# Side-chain substitutions in a nanobody against an RNA-directed DNA polymerase

The target is an RNA-directed DNA polymerase from Pentapetalae, or possibly one domain of it. Its site is a largely helical surface where acidic side chains lie near basic and hydrophobic ones. The binder is a 121-residue nanobody (VHH) that meets this surface with all three CDR loops.

Target sequence: MCTIRQLIVKLANKSRRSFQYVDKEELIIAHMDGGVDVFIKPPQGWPLSMSALKLVSLRSSDQNAKGISLSLLSKVEEAADSLDVDIRKSITDFVDGIEEILLEKMRADLH

Starting nanobody: QVQLVESGGGLVQAGGSLRLSCAASGRTSSIRAMGWFRQAPGKEREFVAVVRKYTGNTDYAHSVKGRFTISRDNAKNTVYLQMNSLKPEDTAVYYCAVATRPSIDDEFDYWGQGTQVTVSS

Predicted complex (target, then binder):
């Protein structure tokens, strides 16, 4: 029986993204391009439960996030639950979906 | 590597309709967006429409908005362009394109061979 930490380590070895698991907080952290960290709470019983993952927060890292404002991150956080449930069951798809929401909102701001 | 094959082009009278299809194969899991572009003789290739994999959101060039509809099937390996109320100005080679990397500019990195659409007056 694998722990969540063991599953996240396996995922990180196969993904273009860096992931970590924080045991104390029971959080998964994914590092997106552009210096944005994605904080995800696995639901109880995940991954066996097939329940949808929950976005806790988006945070800019201590580095330059290249013009990504706190208000933009807040809008992305609000929109994350609009992703299809099948996308939200997969860590990699969920992070990719959040990234696409961010990109769509950045495109809208440029116009 | 992604391969794209367009179909559905042809000759149609002004006011008519056509439906284009684009089938993707290869590393289709890497696709983030699928779109259509067109190029008339002597003109630069121009954006027509895009649909995004993860959000399902669409966007259109102003010249086709309200007349063209982009959609994808349940398998998400095929994209369609429903073209209604066609005008002679829509005459072009239509190209399917996909983006596989995240980018603000939607950098489309794989392209089909194109299908001819001719709209007669």

All structures and changes in binding described here come from computation, and none has been checked by measurement. Residues are numbered sequentially along each chain, not by an antibody scheme. Every mutation is in the nanobody, and each candidate is compared with its parent, the best design up to that point.

## 1. Ile104→Arg

Ile104→Arg, in CDR3, gives a poorer predicted binder. Like isoleucine, arginine rests against target Met106 and hydrogen-bonds through its backbone to target Arg107. The contacts alone do not explain the result, although a positive charge so near Arg107 may be unfavorable.

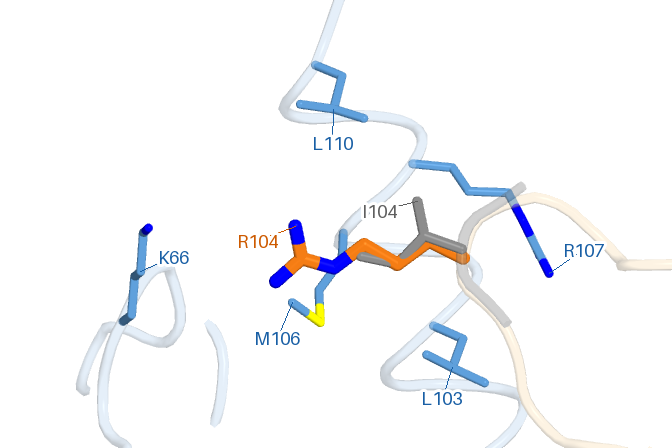
Ile104→Arg near target Met106 and Arg107, with the old side chain in gray, the new one in orange and target residues in blue. The close-ups each come from a single predicted structure, whose polar contacts are dashed; the description keeps to bonds found in a majority of the models.

## 2. Ile104→Val

Ile104→Val comes out ahead in the prediction. Valine preserves the Met106 contact and the backbone hydrogen bond, and also packs against target Arg107. A shorter branched side chain may fit more closely here. This candidate becomes the parent.

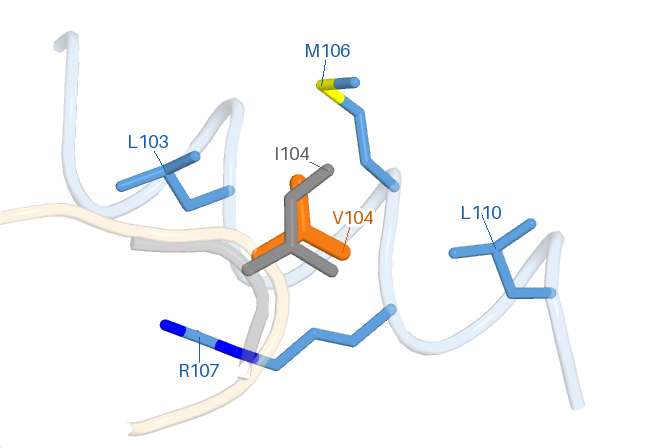
Ile104→Val with target Leu103, Met106, Arg107 and Leu110.

## 3. Pro102→Arg and Ser103→Gly

The predicted effect of Pro102→Arg with Ser103→Gly, both in CDR3, is strongly negative. Proline lies against target Glu99; arginine forms salt bridges with Glu99 and Asp33 but approaches the target's positive Arg16 and Arg17. Gly103 lacks serine's backbone hydrogen bond to target Arg107, and binder Arg32, Thr55 and Val104 lose packing. Charge repulsion and a looser loop are both plausible causes.

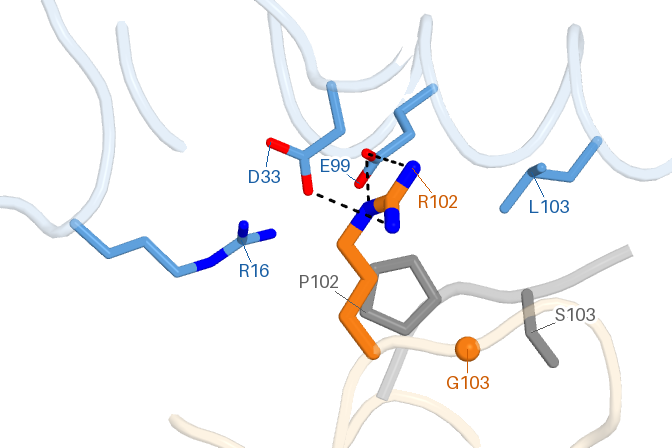
Pro102→Arg and Ser103→Gly with target Arg16, Asp33, Glu99 and Leu103.

## 4. Asn57→Phe

Asn57→Phe, in CDR2, is predicted to be deleterious. The ring still touches target Glu104 but cannot replace asparagine's hydrogen bond, and binder Arg32 no longer packs against target Asp96. The carboxylate of Glu104 probably prefers a polar partner.

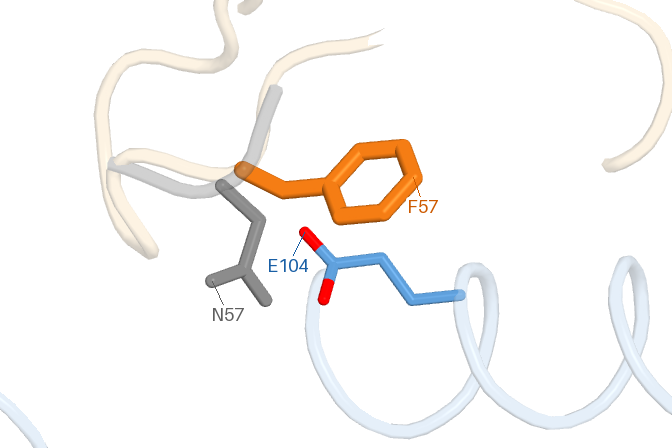
Asn57→Phe beside target Glu104.

## 5. Tyr54→Leu

With Tyr54→Leu, in CDR2, the nanobody is predicted to bind much more weakly. The parent's tyrosine lies across target Ile87, Asp93, Asp96, Gly97 and Glu100, hydrogen-bonding to Asp96 and, through its backbone, to Glu100. The leucine variant cannot be placed reliably on the target, suggesting that hydrophobicity alone is insufficient.

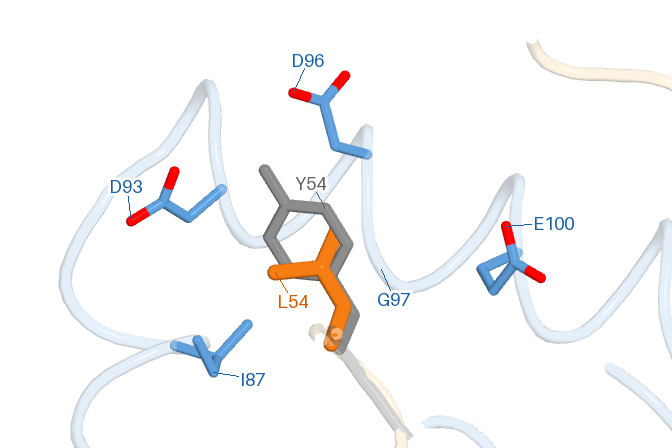
Tyr54→Leu with target Ile87, Asp93, Asp96, Gly97 and Glu100.

## 6. Tyr54→Asn

Tyr54→Asn falls far behind in the prediction, and its binding mode is uncertain. Asparagine can form hydrogen bonds, but it is probably too small to cover the surface that tyrosine occupies around target Gly97.

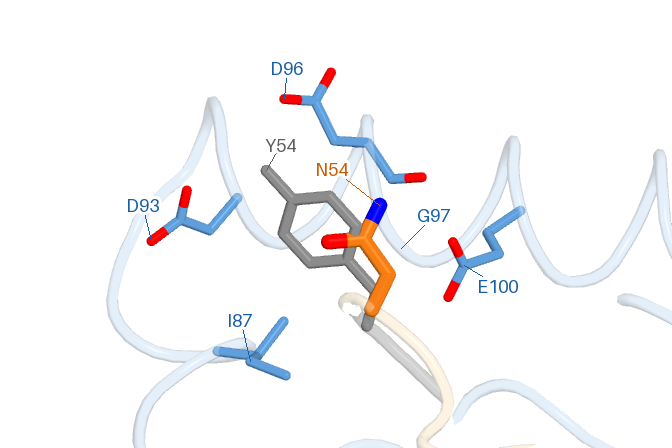
Tyr54→Asn laid onto the parent's pose, near target Ile87, Asp96 and Gly97.

## 7. Pro102→Arg and Ser103→Tyr

Pro102→Arg together with Ser103→Tyr yields a much poorer predicted binder. No dependable complex emerges, so the fate of the parent's contacts with target Glu99 and Arg107 is unknown. Arg102 is shared with candidate 3, but is not tested alone and cannot be singled out.

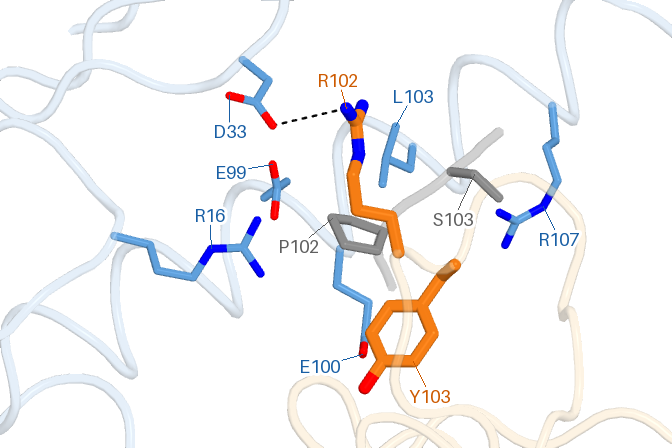
Pro102→Arg and Ser103→Tyr with target Arg16, Glu99, Leu103 and Arg107.

## 8. Arg52→Gln

For Arg52→Gln, in CDR2, the predicted effect is negative. In the parent, arginine packs against target Glu100 and Glu104 and forms a salt bridge with the latter, despite the nearby target Arg107. Glutamine retains only the Glu100 contact, and binder Arg32 trades its salt bridge with target Asp96 for a hydrogen bond to that residue's backbone. Removing positive charge beside the glutamates may be the cost.

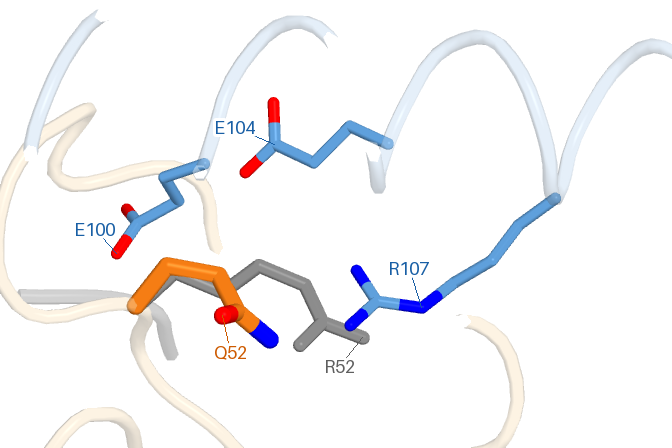
Arg52→Gln with target Glu100, Glu104 and Arg107.

## 9. Arg52→Lys

Arg52→Lys is predicted to be neutral, and the parent is retained. Lysine also touches target Glu100 without bridging to Glu104, which suggests that charge matters more than that particular salt bridge. At target Arg107, binder Asp105 replaces Asp106 as the ionic partner, and Ser103 loses its backbone hydrogen bond.

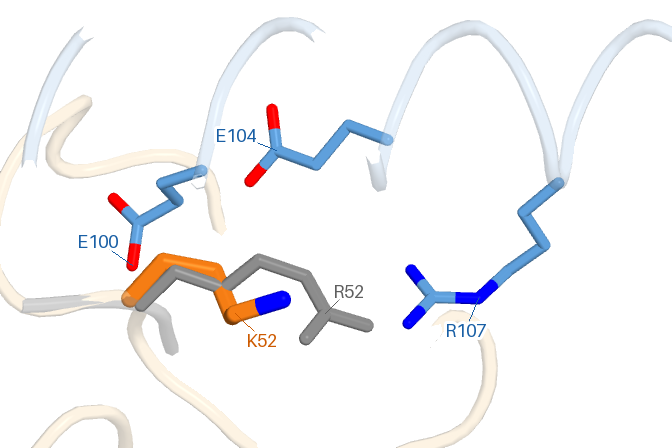
Arg52→Lys with target Glu100, Glu104 and Arg107.

## 10. Ile31→Pro and Phe108→Tyr

Ile31→Pro in CDR1, combined with Phe108→Tyr in CDR3, is predicted to be beneficial. Neither position touches the target consistently, before or after, so contacts offer no explanation. An effect on loop shape is possible, but the contributions cannot be separated. Both mutations are carried forward.

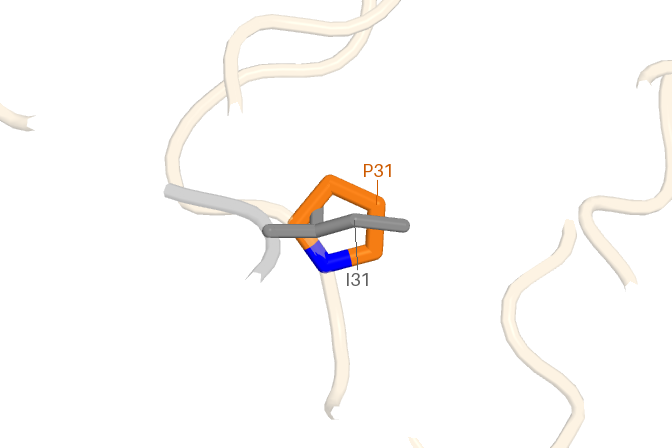
Ile31→Pro, with no target residue close enough to be drawn.

## 11. Asp106→Phe

The candidate carrying Asp106→Phe, in CDR3, is predicted to bind more tightly. Aspartate's salt bridge with target Arg107 gives way to packing by the ring, while binder Asp105 takes over the ionic pairing. Arg107 thus gains an aromatic neighbor and still has a counter-charge, which may outweigh the loss of its backbone hydrogen bonds from binder Ser103 and Val104. This candidate is the new parent.

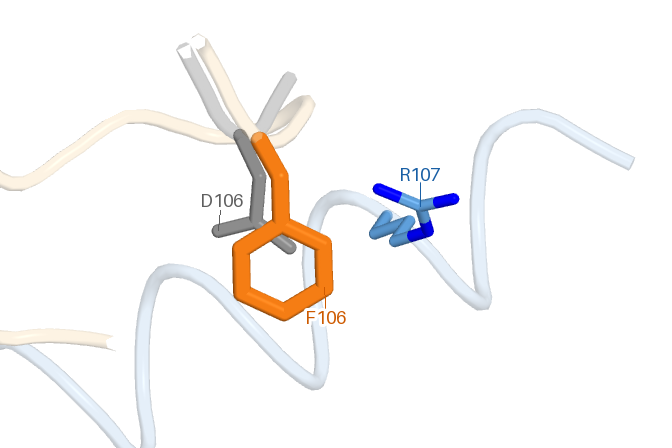
Asp106→Phe beside target Arg107.

## 12. Val104→Phe

Val104→Phe is predicted to be strongly deleterious. Phenylalanine keeps valine's contacts with target Met106 and Arg107, reaches Leu110 and restores the backbone hydrogen bond to Arg107. Elsewhere, binder Thr55 gains contact with target Ile101, while binder Arg32 exchanges its salt bridge with target Asp96 for a hydrogen bond to the backbone. The bulky ring may shift the whole nanobody, offsetting its local gains.

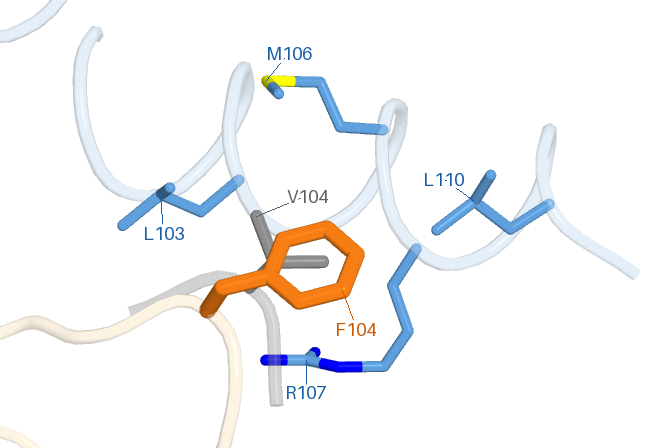
Val104→Phe with target Leu103, Met106, Arg107 and Leu110.

## 13. Arg32→Asp and Pro102→Lys

Arg32→Asp in CDR1, paired with Pro102→Lys, comes out far behind in the prediction. No trustworthy pose is found. The parent's Arg32 forms salt bridges with target Asp96 and Glu99, which an aspartate would be expected to repel. Proline's packing against Glu99 is removed at the same time, so either mutation could be responsible.

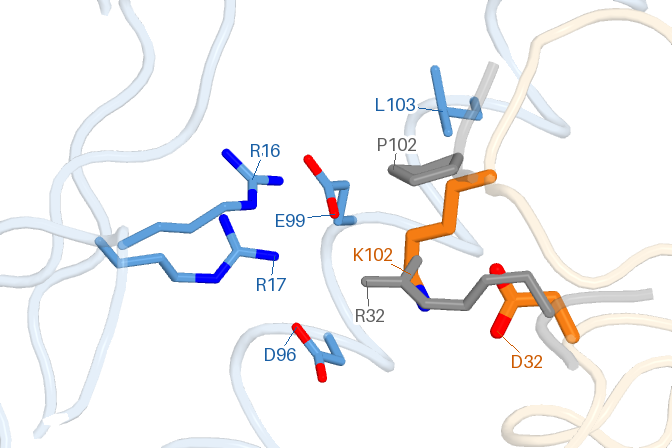
Arg32→Asp and Pro102→Lys with target Arg16, Arg17, Asp96 and Glu99.

## 14. Ser103→Asn

Ser103→Asn produces a far poorer predicted binder. Both side chains only graze target Leu103, so local contacts explain little. Binder Phe106 loses its packing against target Arg107, and Arg32 and Thr55 rearrange as in candidate 12. The position may matter mainly for the shape of CDR3.

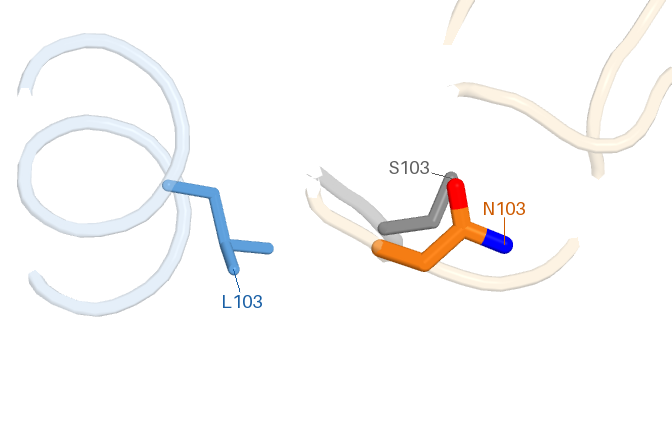
Ser103→Asn beside target Leu103.

## 15. Val104→Pro

The predicted effect of Val104→Pro is large and negative. Proline settles against target Leu103 instead of Met106 and Arg107. Its constrained backbone may redirect the loop away from the surface that valine covers.

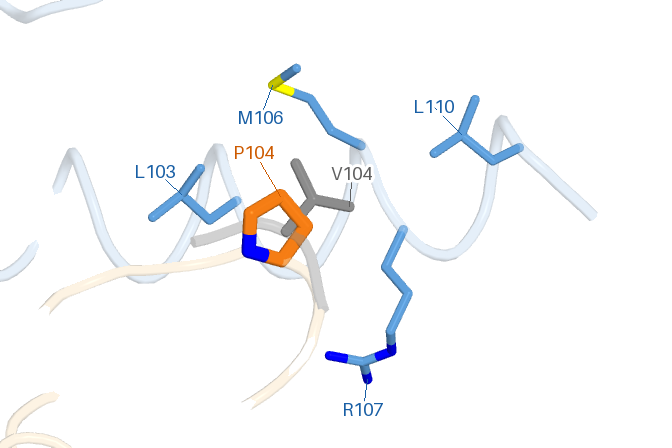
Val104→Pro with target Leu103, Met106 and Arg107.

## 16. Tyr54→His and Phe106→Met

With Tyr54→His and Phe106→Met, the nanobody is predicted to bind far more weakly, and its placement is unresolved. Histidine offers a smaller ring than tyrosine to the surface around target Gly97, and methionine removes the aromatic face beside target Arg107. The earlier changes at position 54 make histidine a plausible cause, but it is not isolated here.

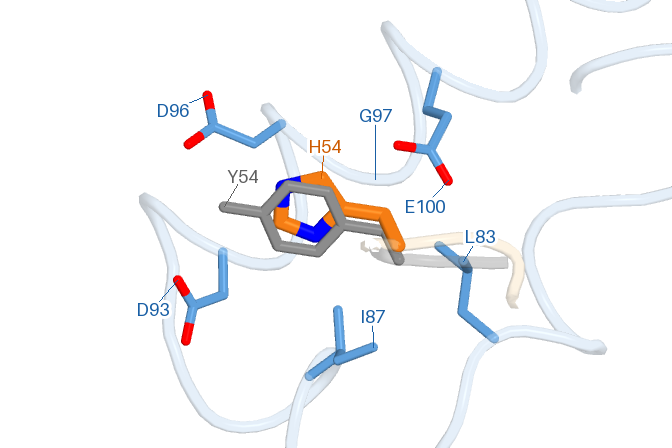
Tyr54→His laid onto the parent's pose, near target Leu83, Ile87, Asp96 and Gly97.

## 17. Tyr54→Met

Tyr54→Met is a much poorer predicted binder than its parent, again without a reliable pose. Methionine is long and flexible, but lacks the flat ring and hydroxyl that appear to suit target Gly97 and Asp96.

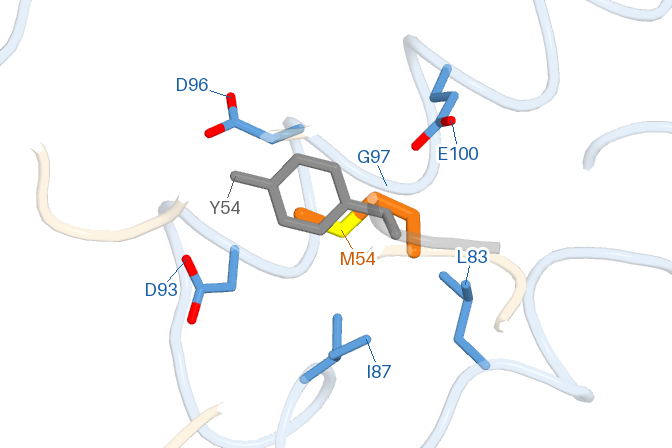
Tyr54→Met with target Leu83, Ile87, Asp96, Gly97 and Glu100.

## Final design and requirements of the site

The best design is candidate 11, which carries Ile31→Pro, Ile104→Val, Asp106→Phe and Phe108→Tyr. It is predicted to bind much more tightly than the starting nanobody, and its interface is modelled with confidence.

Final nanobody: QVQLVESGGGLVQAGGSLRLSCAASGRTSSPRAMGWFRQAPGKEREFVAVVRKYTGNTDYAHSVKGRFTISRDNAKNTVYLQMNSLKPEDTAVYYCAVATRPSVDFEYDYWGQGTQVTVSS

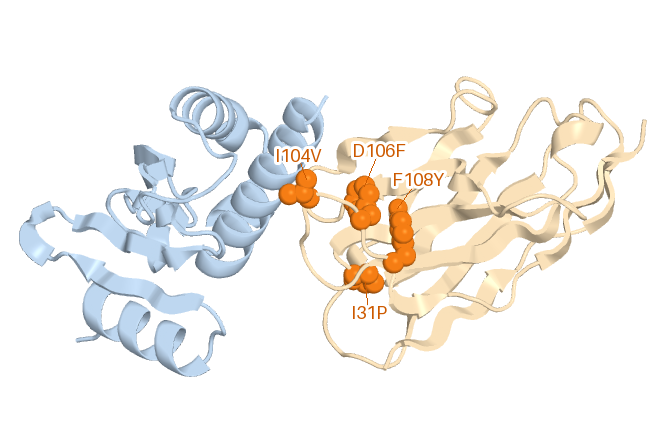
The final complex, with the target in pale blue, the nanobody in pale orange and side chains that differ from the start as orange spheres.

Along the target's acidic stretch, the predictions favor tyrosine at binder position 54, spanning Ile87, Asp93, Asp96, Gly97 and Glu100; every design lacking it loses a reliable pose. They also favor arginine or lysine at 52 and hydrogen-bonding asparagine at 57. Binder Arg32 pairs with target Asp96 and Glu99, and binder Thr55 hydrogen-bonds to target Glu100 and Glu104, although neither is tested alone.

Around target Met106 and Arg107, the predictions favor a compact valine at binder position 104 and phenylalanine at 106, with Asp105 supplying the counter-charge. Pro102 and Ser103 are best retained, and Pro31 and Tyr108 are favored as a pair. The predictions argue against arginine, phenylalanine or proline at 104, glutamine at 52, phenylalanine at 57 and asparagine at 103. Designs with a basic residue at 102, near target Arg16 and Arg17, also fare poorly, though always alongside another mutation.